The target, a PemK-like protein from Bifidobacterium bifidum: MAAIVIQADDDGGVAVKLTSNPTWHGAGDVQLPEYEHAGLTHLTTARCAQLVRFRRSDLQGFAGRLSRNDAIRVANAVGEVKPEEQVWL

The starting design, a 69-residue minibinder: SNADKGFDVYKINPGESSGEEAPSFGPDSPRFKRILKLMRAVAKAKSKKDQDKAFEELVKAMKESQKKL

Modelled complex:
């Protein structure tokens, strides 16, 4: 799956799950209008309440980099998620 | 240059390590807690100037972290 890496260590890290589902909604969901800047082919939603732990061996490849505007949208959305709304996958 | 911005998108295939301890990442990691604090600062910013300042600090922290990938 595609994900935004927000923290990484030697062993792995934490990422924000991405989805191209056009009917997104929920706490921490934010659309990325500039998704093409990151090399994504469909309108993408960052599910900022849904955090994924990954090991270094789980990485399949670099997809791209968010535009500044989309990165600010993600940071703002992650920062607005309440601790009780946070889901670790 | 903005080439070193820290918001990278990866394809990942998370492992099925249910019940296993995650030694250096996750909710208790000091590095994750620092990133989360910086993202909260972006969300709490009252002006574009303050938001940009908080974002630049966040990107710096994320870029340092992601160099290990």
């Amino acid at each position: 799956m595609a994900a935004i890496v927000i923290q990484a260590d030697d062993d792995g890290g934490v990422a924000v799950k991405l989805t191209s589902n056009p009917t997104w909604h929920g706490a921490g969901d934010v659309q990325l209008p500039e998704y093409e800047h990151a090399g994504l082919t469909h309108l993408t939603t960052a599910r900022c309440a849904q955090l994924v732990r990954f090991r270094r061996s789980d990485l399949q490849g670099f997809a791209g980099r968010l535009s500044r505007n989309d990165a600010i949208r993600v940071a703002n959305a992650v920062g607005e998620v309440k601790p009780e709304e946070q889901v670790w996958l | 240059s903005n080439a070193d911005k820290g918001f990278d998108v990866y394809k990942i295939n998370p492992g099925e390590s249910s019940g296993e301890e995650a030694p250096s990442f996750g909710p208790d990691s000091p590095r994750f807690k620092r990133i989360l604090k910086l993202m909260r600062a972006v969300a709490k910013a009252k002006s574009k100037k303050d938001q940009d300042k908080a974002f630049e600090e966040l990107v710096k922290a994320m870029k340092e972290s992601q160099k290990k990938l």

The site combines strand edges, a hydrophobic patch and charged surroundings. The binder's strand pairs with target Met1–Val5 and Gln60–Leu66, its two helices cover target Ile6 and Arg68–Gly79, and its long loop passes target Asp11 and Arg53. All structures and outcomes here are predicted rather than measured. Each round makes replacements in the baseline, the best design so far.

## Round 1

Q: In the model, does A3E/K5A/F25E tighten or loosen the complex?

A: Neither, so the baseline stays. Binder Ala5 loses target Arg65, while Glu25 gives up aromatic packing against target Arg53 and Phe54 and sits near like-charged Asp9. The contacts don't explain why this is tolerated.

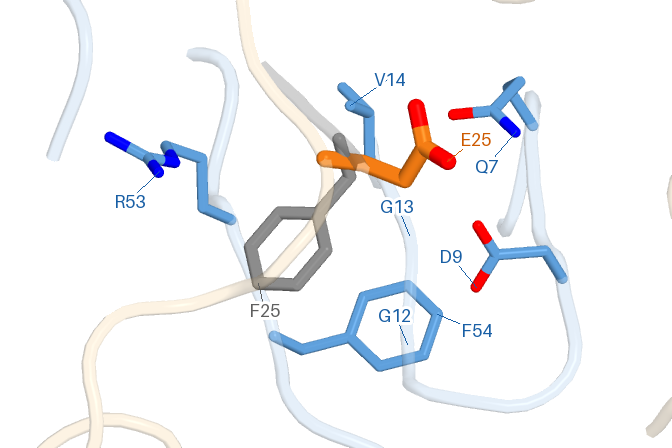
F25E, old side chain gray and new orange, with target Asp9, Arg53 and Phe54 in blue. Dashes in these pictures mark polar contacts in a single prediction; the description keeps to bonds found in a majority of the models.

## Round 2

Q: Does S24H/F25Y/P27E make a better predicted binder?

A: No, it's much the same, and is set aside. Binder Tyr25 keeps part of the loop's packing. Glu27 trades proline's packing against target Trp88 for a hydrogen bond, adding a salt bridge to target Arg53.

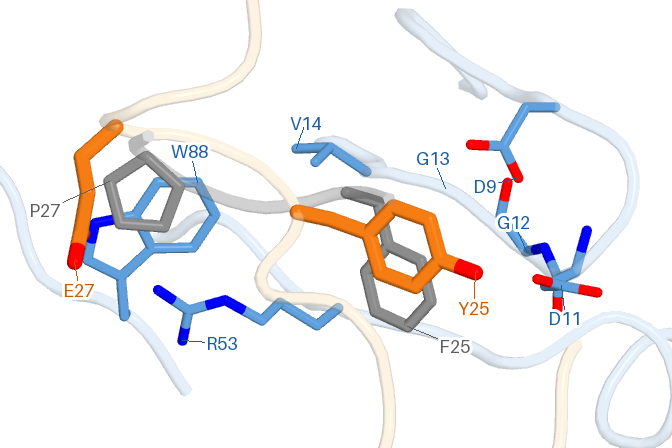
F25Y/P27E with target Gly13, Arg53 and Trp88.

## Round 3

Q: If only predicted improvements are worth keeping, does D8N/I35K/E56D qualify?

A: It doesn't; predicted binding is flat. Binder Asn8 loses the salt bridge to target Arg65, perhaps offset by Lys35 hydrogen-bonding to target Gln7. Asp56 still pairs with target Arg68.

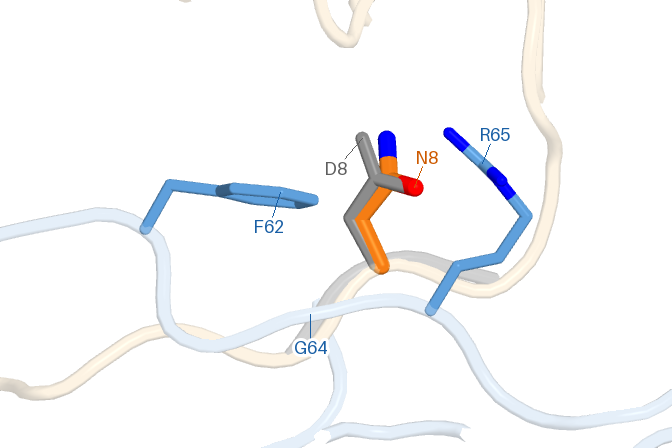
D8N with target Phe62 and Arg65.

## Round 4

Q: Does S18A/P23K compromise predicted binding?

A: No, it strengthens it, giving a new baseline. Binder Ala18, unlike the serine, grazes target Arg53, Arg55 and Asp58, while position 23 still has no lasting contact. Binder Ser17 gains a backbone hydrogen bond to target Arg55, so the loop may settle differently.

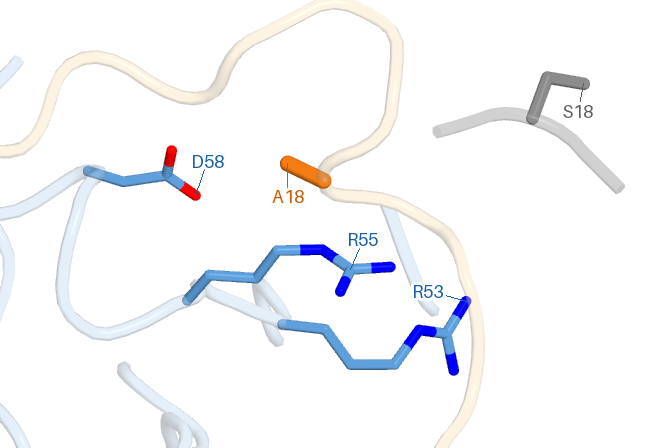
S18A, the old binder overlaid on the new pose, with target Arg53, Arg55 and Asp58.

## Round 5

Q: Does I12L/S24K/M62V leave modelled binding unchanged?

A: Yes, essentially, and the baseline stands. Binder Leu12 still lies against target Ala3, Phe54 and Leu59, and Val62 against target Ile6. Lys24 exchanges a hydrogen bond for salt bridges to target Asp9 and Asp11.

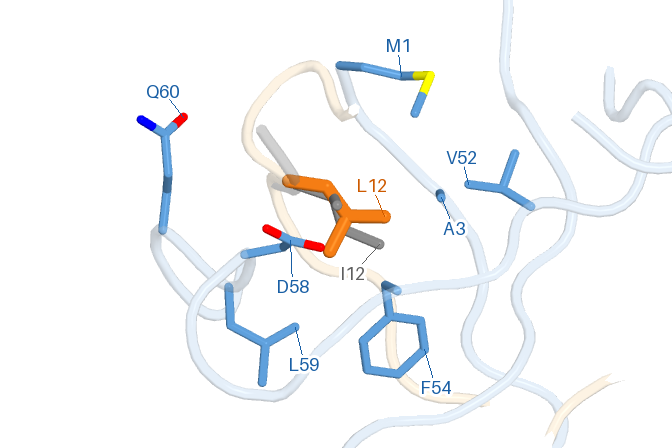
I12L with target Ala3, Phe54 and Leu59.

## Round 6

Q: Does D8E/S24G/E56Q tighten or loosen the modelled complex?

A: Neither, so nothing carries forward. Binder Glu8 preserves the salt bridge to target Arg65. Gly24 loses a hydrogen bond to target Asp9 and Gln56 a salt bridge to target Arg68, suggesting both links are dispensable.

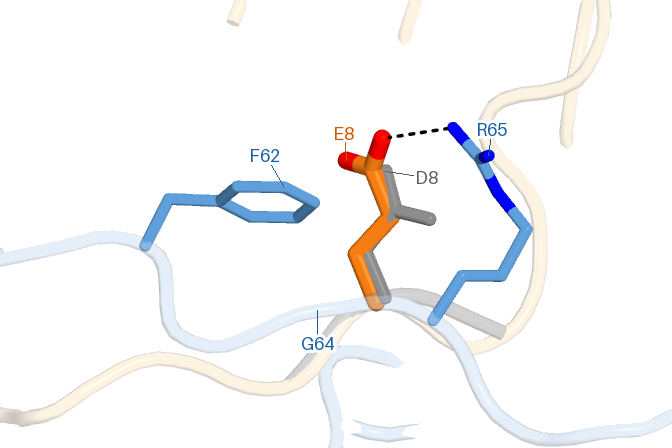
D8E with target Phe62 and Arg65.

## Round 7

Q: Is K5P/K11V/G15S predicted to make a better binder?

A: Yes, and it becomes the baseline. Binder position 5 shifts from brushing target Arg65 to resting on Ala71. Valine, which suits strands, keeps position 11's backbone pairing and adds packing against target Gln60. Binder Ser15 hydrogen-bonds to target Asp58, which glycine only skims. Any of these could contribute.

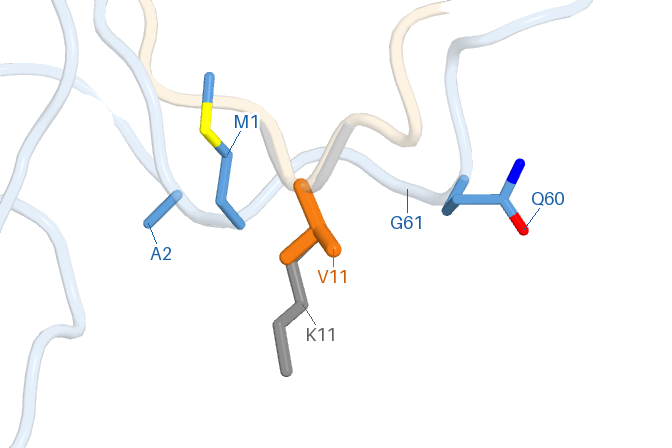
K11V with target Gln60 and Gly61.

## Round 8

Q: With a budget only for predicted gains, does S17Y/V42F/L58F qualify?

A: It doesn't; predicted binding falls sharply. Binder Tyr17 loses serine's hydrogen bonds to target Arg55. Phe42 and Phe58 both press on target Ala75, where smaller side chains sit in the baseline, and may crowd the helices.

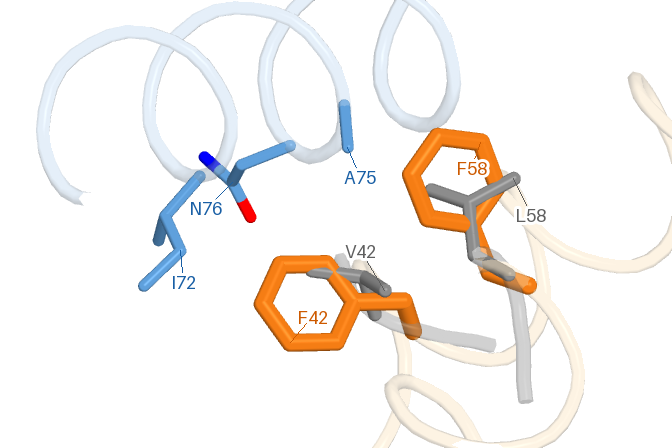
V42F/L58F with target Ile72, Ala75 and Asn76.

## Round 9

Q: Does D8W/S24D/F32L compromise computed binding?

A: Yes, so it is dropped. Binder Trp8 cannot form the salt bridge to target Arg65, Asp24 replaces hydrogen bonds with a like charge near target Asp9, and the smaller Leu32 misses target Leu51. Each is a plausible cost.

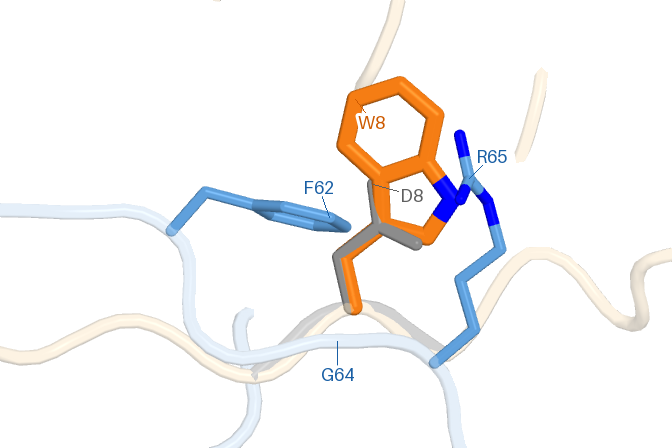
D8W with target Phe62 and Arg65.

## Round 10

Q: Does I12K/E21A/L69I leave predicted binding unchanged?

A: No, it goes down, and the baseline stays. Binder Lys12 keeps its backbone pairing but loses packing against target Ala3, Phe54 and Leu59, a patch probably too greasy for a charge. Ala21 forfeits a salt bridge to target Arg55, and Ile69 leaves target Val5, Ala8 and Leu59.

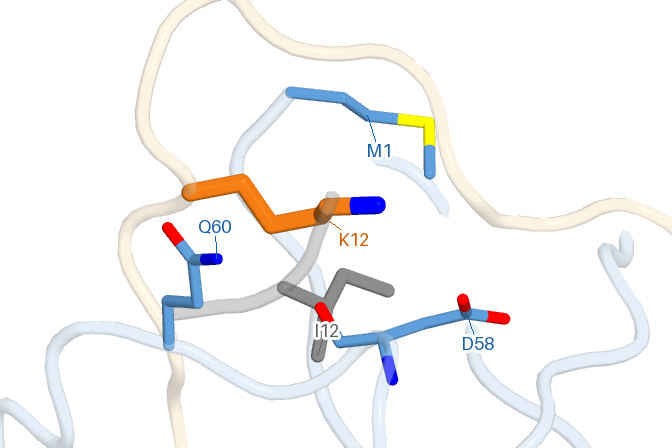
I12K, the old binder overlaid on the new pose, with target Met1, Asp58 and Gln60.

## Round 11

Q: In the model, does I12V/L36A/M39L tighten or loosen the complex?

A: It loosens it and is discarded. Binder Val12 no longer reaches target Ala3 or Leu59, Leu39 loses target Ile6, and Ala36 loses a faint touch on target Val78. Shorter side chains may underfill the interface.

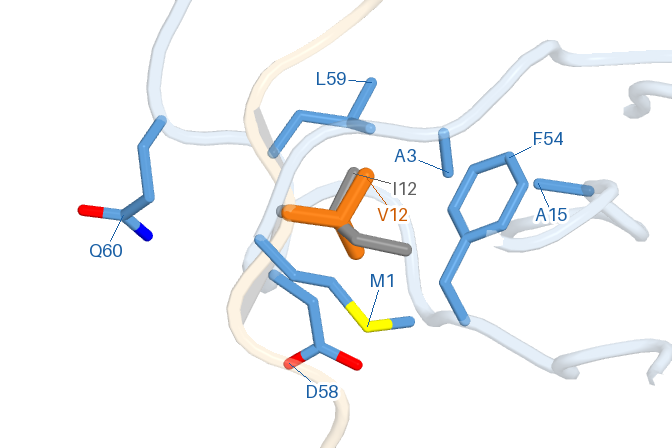
I12V with target Ala3, Phe54 and Leu59.

## Round 12

Q: Does Y10N/S24H/M39L make a better predicted binder?

A: No, a worse one, so the baseline holds. Binder Asn10 offers target Val5, Leu59 and Phe62 a small polar group instead of a ring, and His24 loses serine's hydrogen bonds. Leu39 again misses target Ile6, a suspect, though never tested alone.

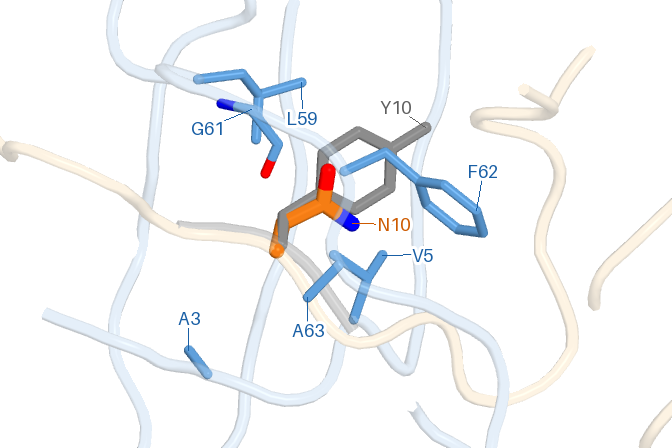
Y10N with target Val5, Leu59 and Phe62.

## Round 13

Q: If only predicted gains earn a place, does F7L/S65I qualify?

A: It doesn't; expected binding is level. Binder Leu7 covers the same hydrophobic target residues as phenylalanine, so the ring seems optional. Ile65 swaps a hydrogen bond to target Ala8's backbone for packing.

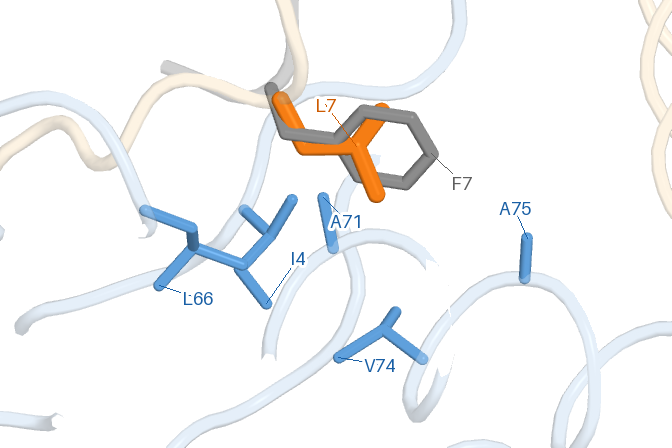
F7L with target Ile4, Leu66, Ala71 and Val74.

## Round 14

Q: Does V9T/E21Q/L69E compromise modelled binding?

A: Yes, and it is left behind. Binder Thr9 gains hydrogen bonds but loses packing against target Leu18 and Ala63. As in round 10, position 21 loses its salt bridge to target Arg55 and position 69 its hydrophobic contacts, so either may matter.

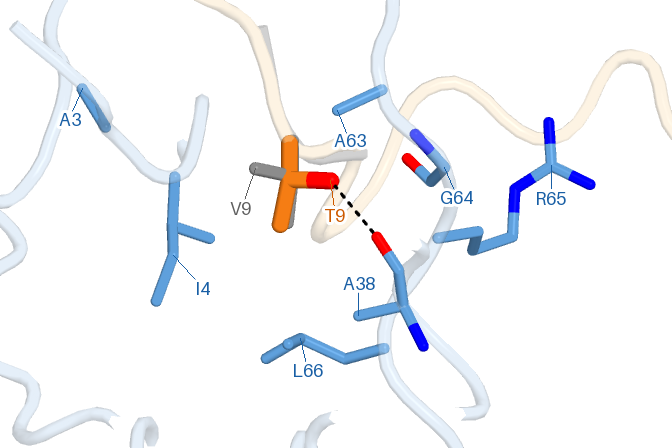
V9T with target Ala38, Ala63, Gly64 and Leu66.

## Round 15

Q: Does G19W/K68R leave predicted binding unchanged?

A: Yes, roughly, so the baseline remains. Binder Trp19 turns a light touch on target Arg53 into packing, and Arg68 adds salt bridges to target Asp9 and Asp10. Such loop contacts may be too mobile to help.

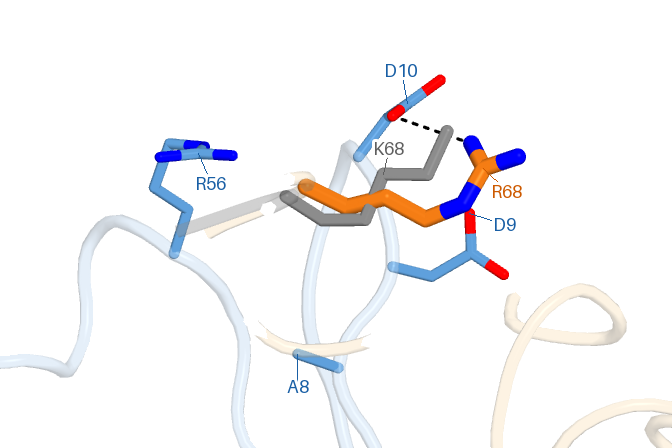
K68R with target Asp9, Asp10 and Arg56.

## Round 16

Q: Does D4Q/F7L/F25W tighten or loosen the computed complex?

A: It loosens it and is not kept. Binder Gln4 loses the salt bridge to target Arg65, and bulkier Trp25 contacts target Arg55 instead of Arg53. Since Leu7 keeps its contacts and is tolerated in round 13, the other replacements seem likelier causes.

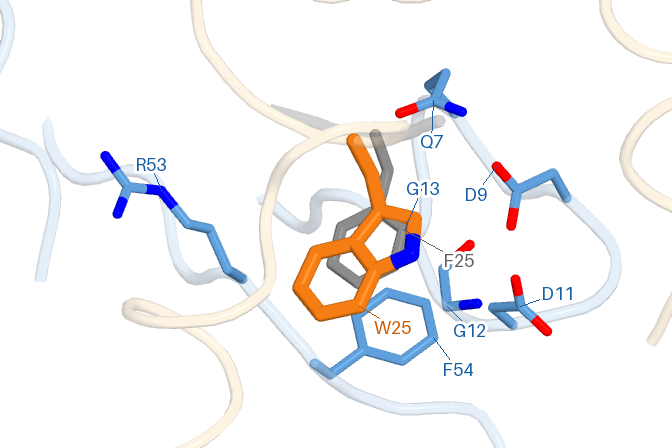
F25W with target Asp11, Arg53 and Phe54.

## Round 17

Q: Is D8N/A22G/R31S expected to make a better binder?

A: Yes, and it becomes the baseline. Binder Asn8 meets target Arg65 through a hydrogen bond instead of a salt bridge. Ser31 gives up target Asp9 and hydrogen-bonds to target Gln7, as does binder Gly26's backbone. Gly22 has no contact but may let the loop adjust. D8N also features in the neutral round 3, hinting that its companions matter more.

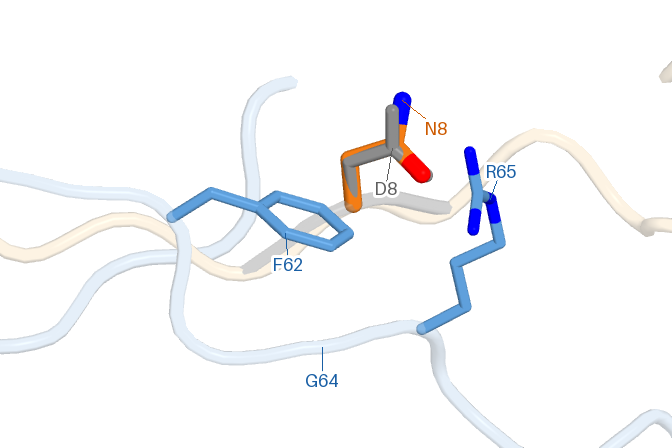
D8N with target Phe62, Gly64 and Arg65.

## Round 18

Q: If predicted binding has to improve, does I35L/F55I qualify?

A: It doesn't; predicted binding goes down. Binder Leu35 retains target Ile6 and Gln7, but Ile55 reaches only target Ile72, whereas phenylalanine also covers Arg68 and Ala71. Losing that broad ring is the likelier cause.

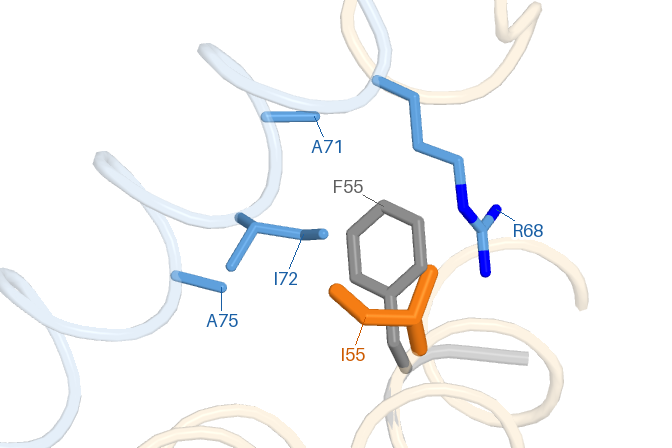
F55I with target Arg68, Ala71 and Ile72.

## Round 19

Q: Does P5I/I35Q/K68Q compromise predicted binding?

A: Yes, so the baseline stays. Binder Ile5 loses target Ala71, Gln35 trades packing against target Ile6 for a hydrogen bond to its backbone, and Gln68 leaves target Asp10. The lost packing may outweigh the new bond.

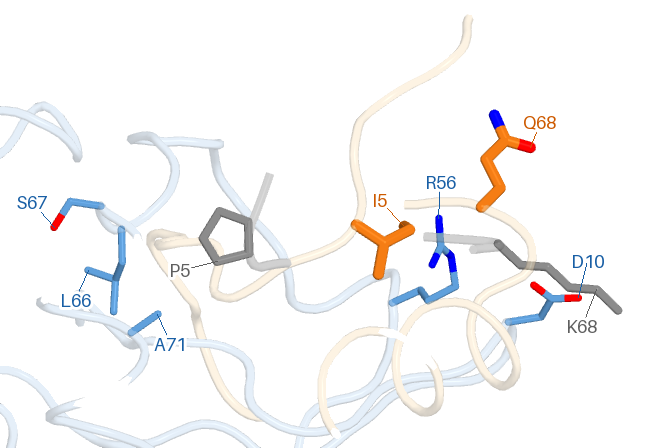
P5I/K68Q with target Asp10, Arg56 and Ala71.

## What the target wants

The best design comes from round 17: SNADPGFNVYVINPSESAGEEGKSFGPDSPSFKRILKLMRAVAKAKSKKDQDKAFEELVKAMKESQKKL

It carries K5P/D8N/K11V/G15S/S18A/A22G/P23K/R31S and is predicted to bind far better than the start, with a confidently modelled interface.

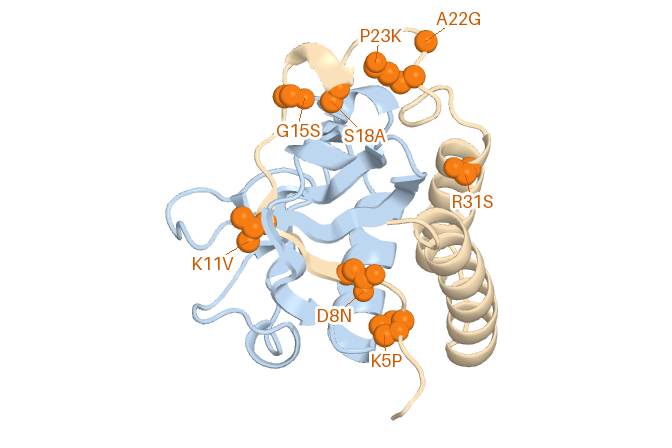
The final complex, target pale blue and binder pale orange, with side chains changed from the start as orange spheres.

The predictions favor a binder strand, positions 7–12, that pairs with the target's backbone and covers its hydrophobic residues: phenylalanine or leucine at 7, Val9, Tyr10, and isoleucine or leucine at 12. On the helices, they favor binder Phe32 against target Leu51 and Trp88, Ile35 and Met39 over target Ile6, and Phe55 across target Ala71 and Ile72, followed by binder Leu69 at the tail.

Predicted gains come in groups, mostly of compact residues: binder Pro5, Val11 and Ala18 for packing, and Ser15 and Ser31 for hydrogen bonds. Extra salt bridges bring no evident benefit. Although no replacement is tested alone, the predictions disfavor designs that shorten several hydrophobic anchors, make the strand's anchors polar, or crowd target Ala75 with aromatic rings.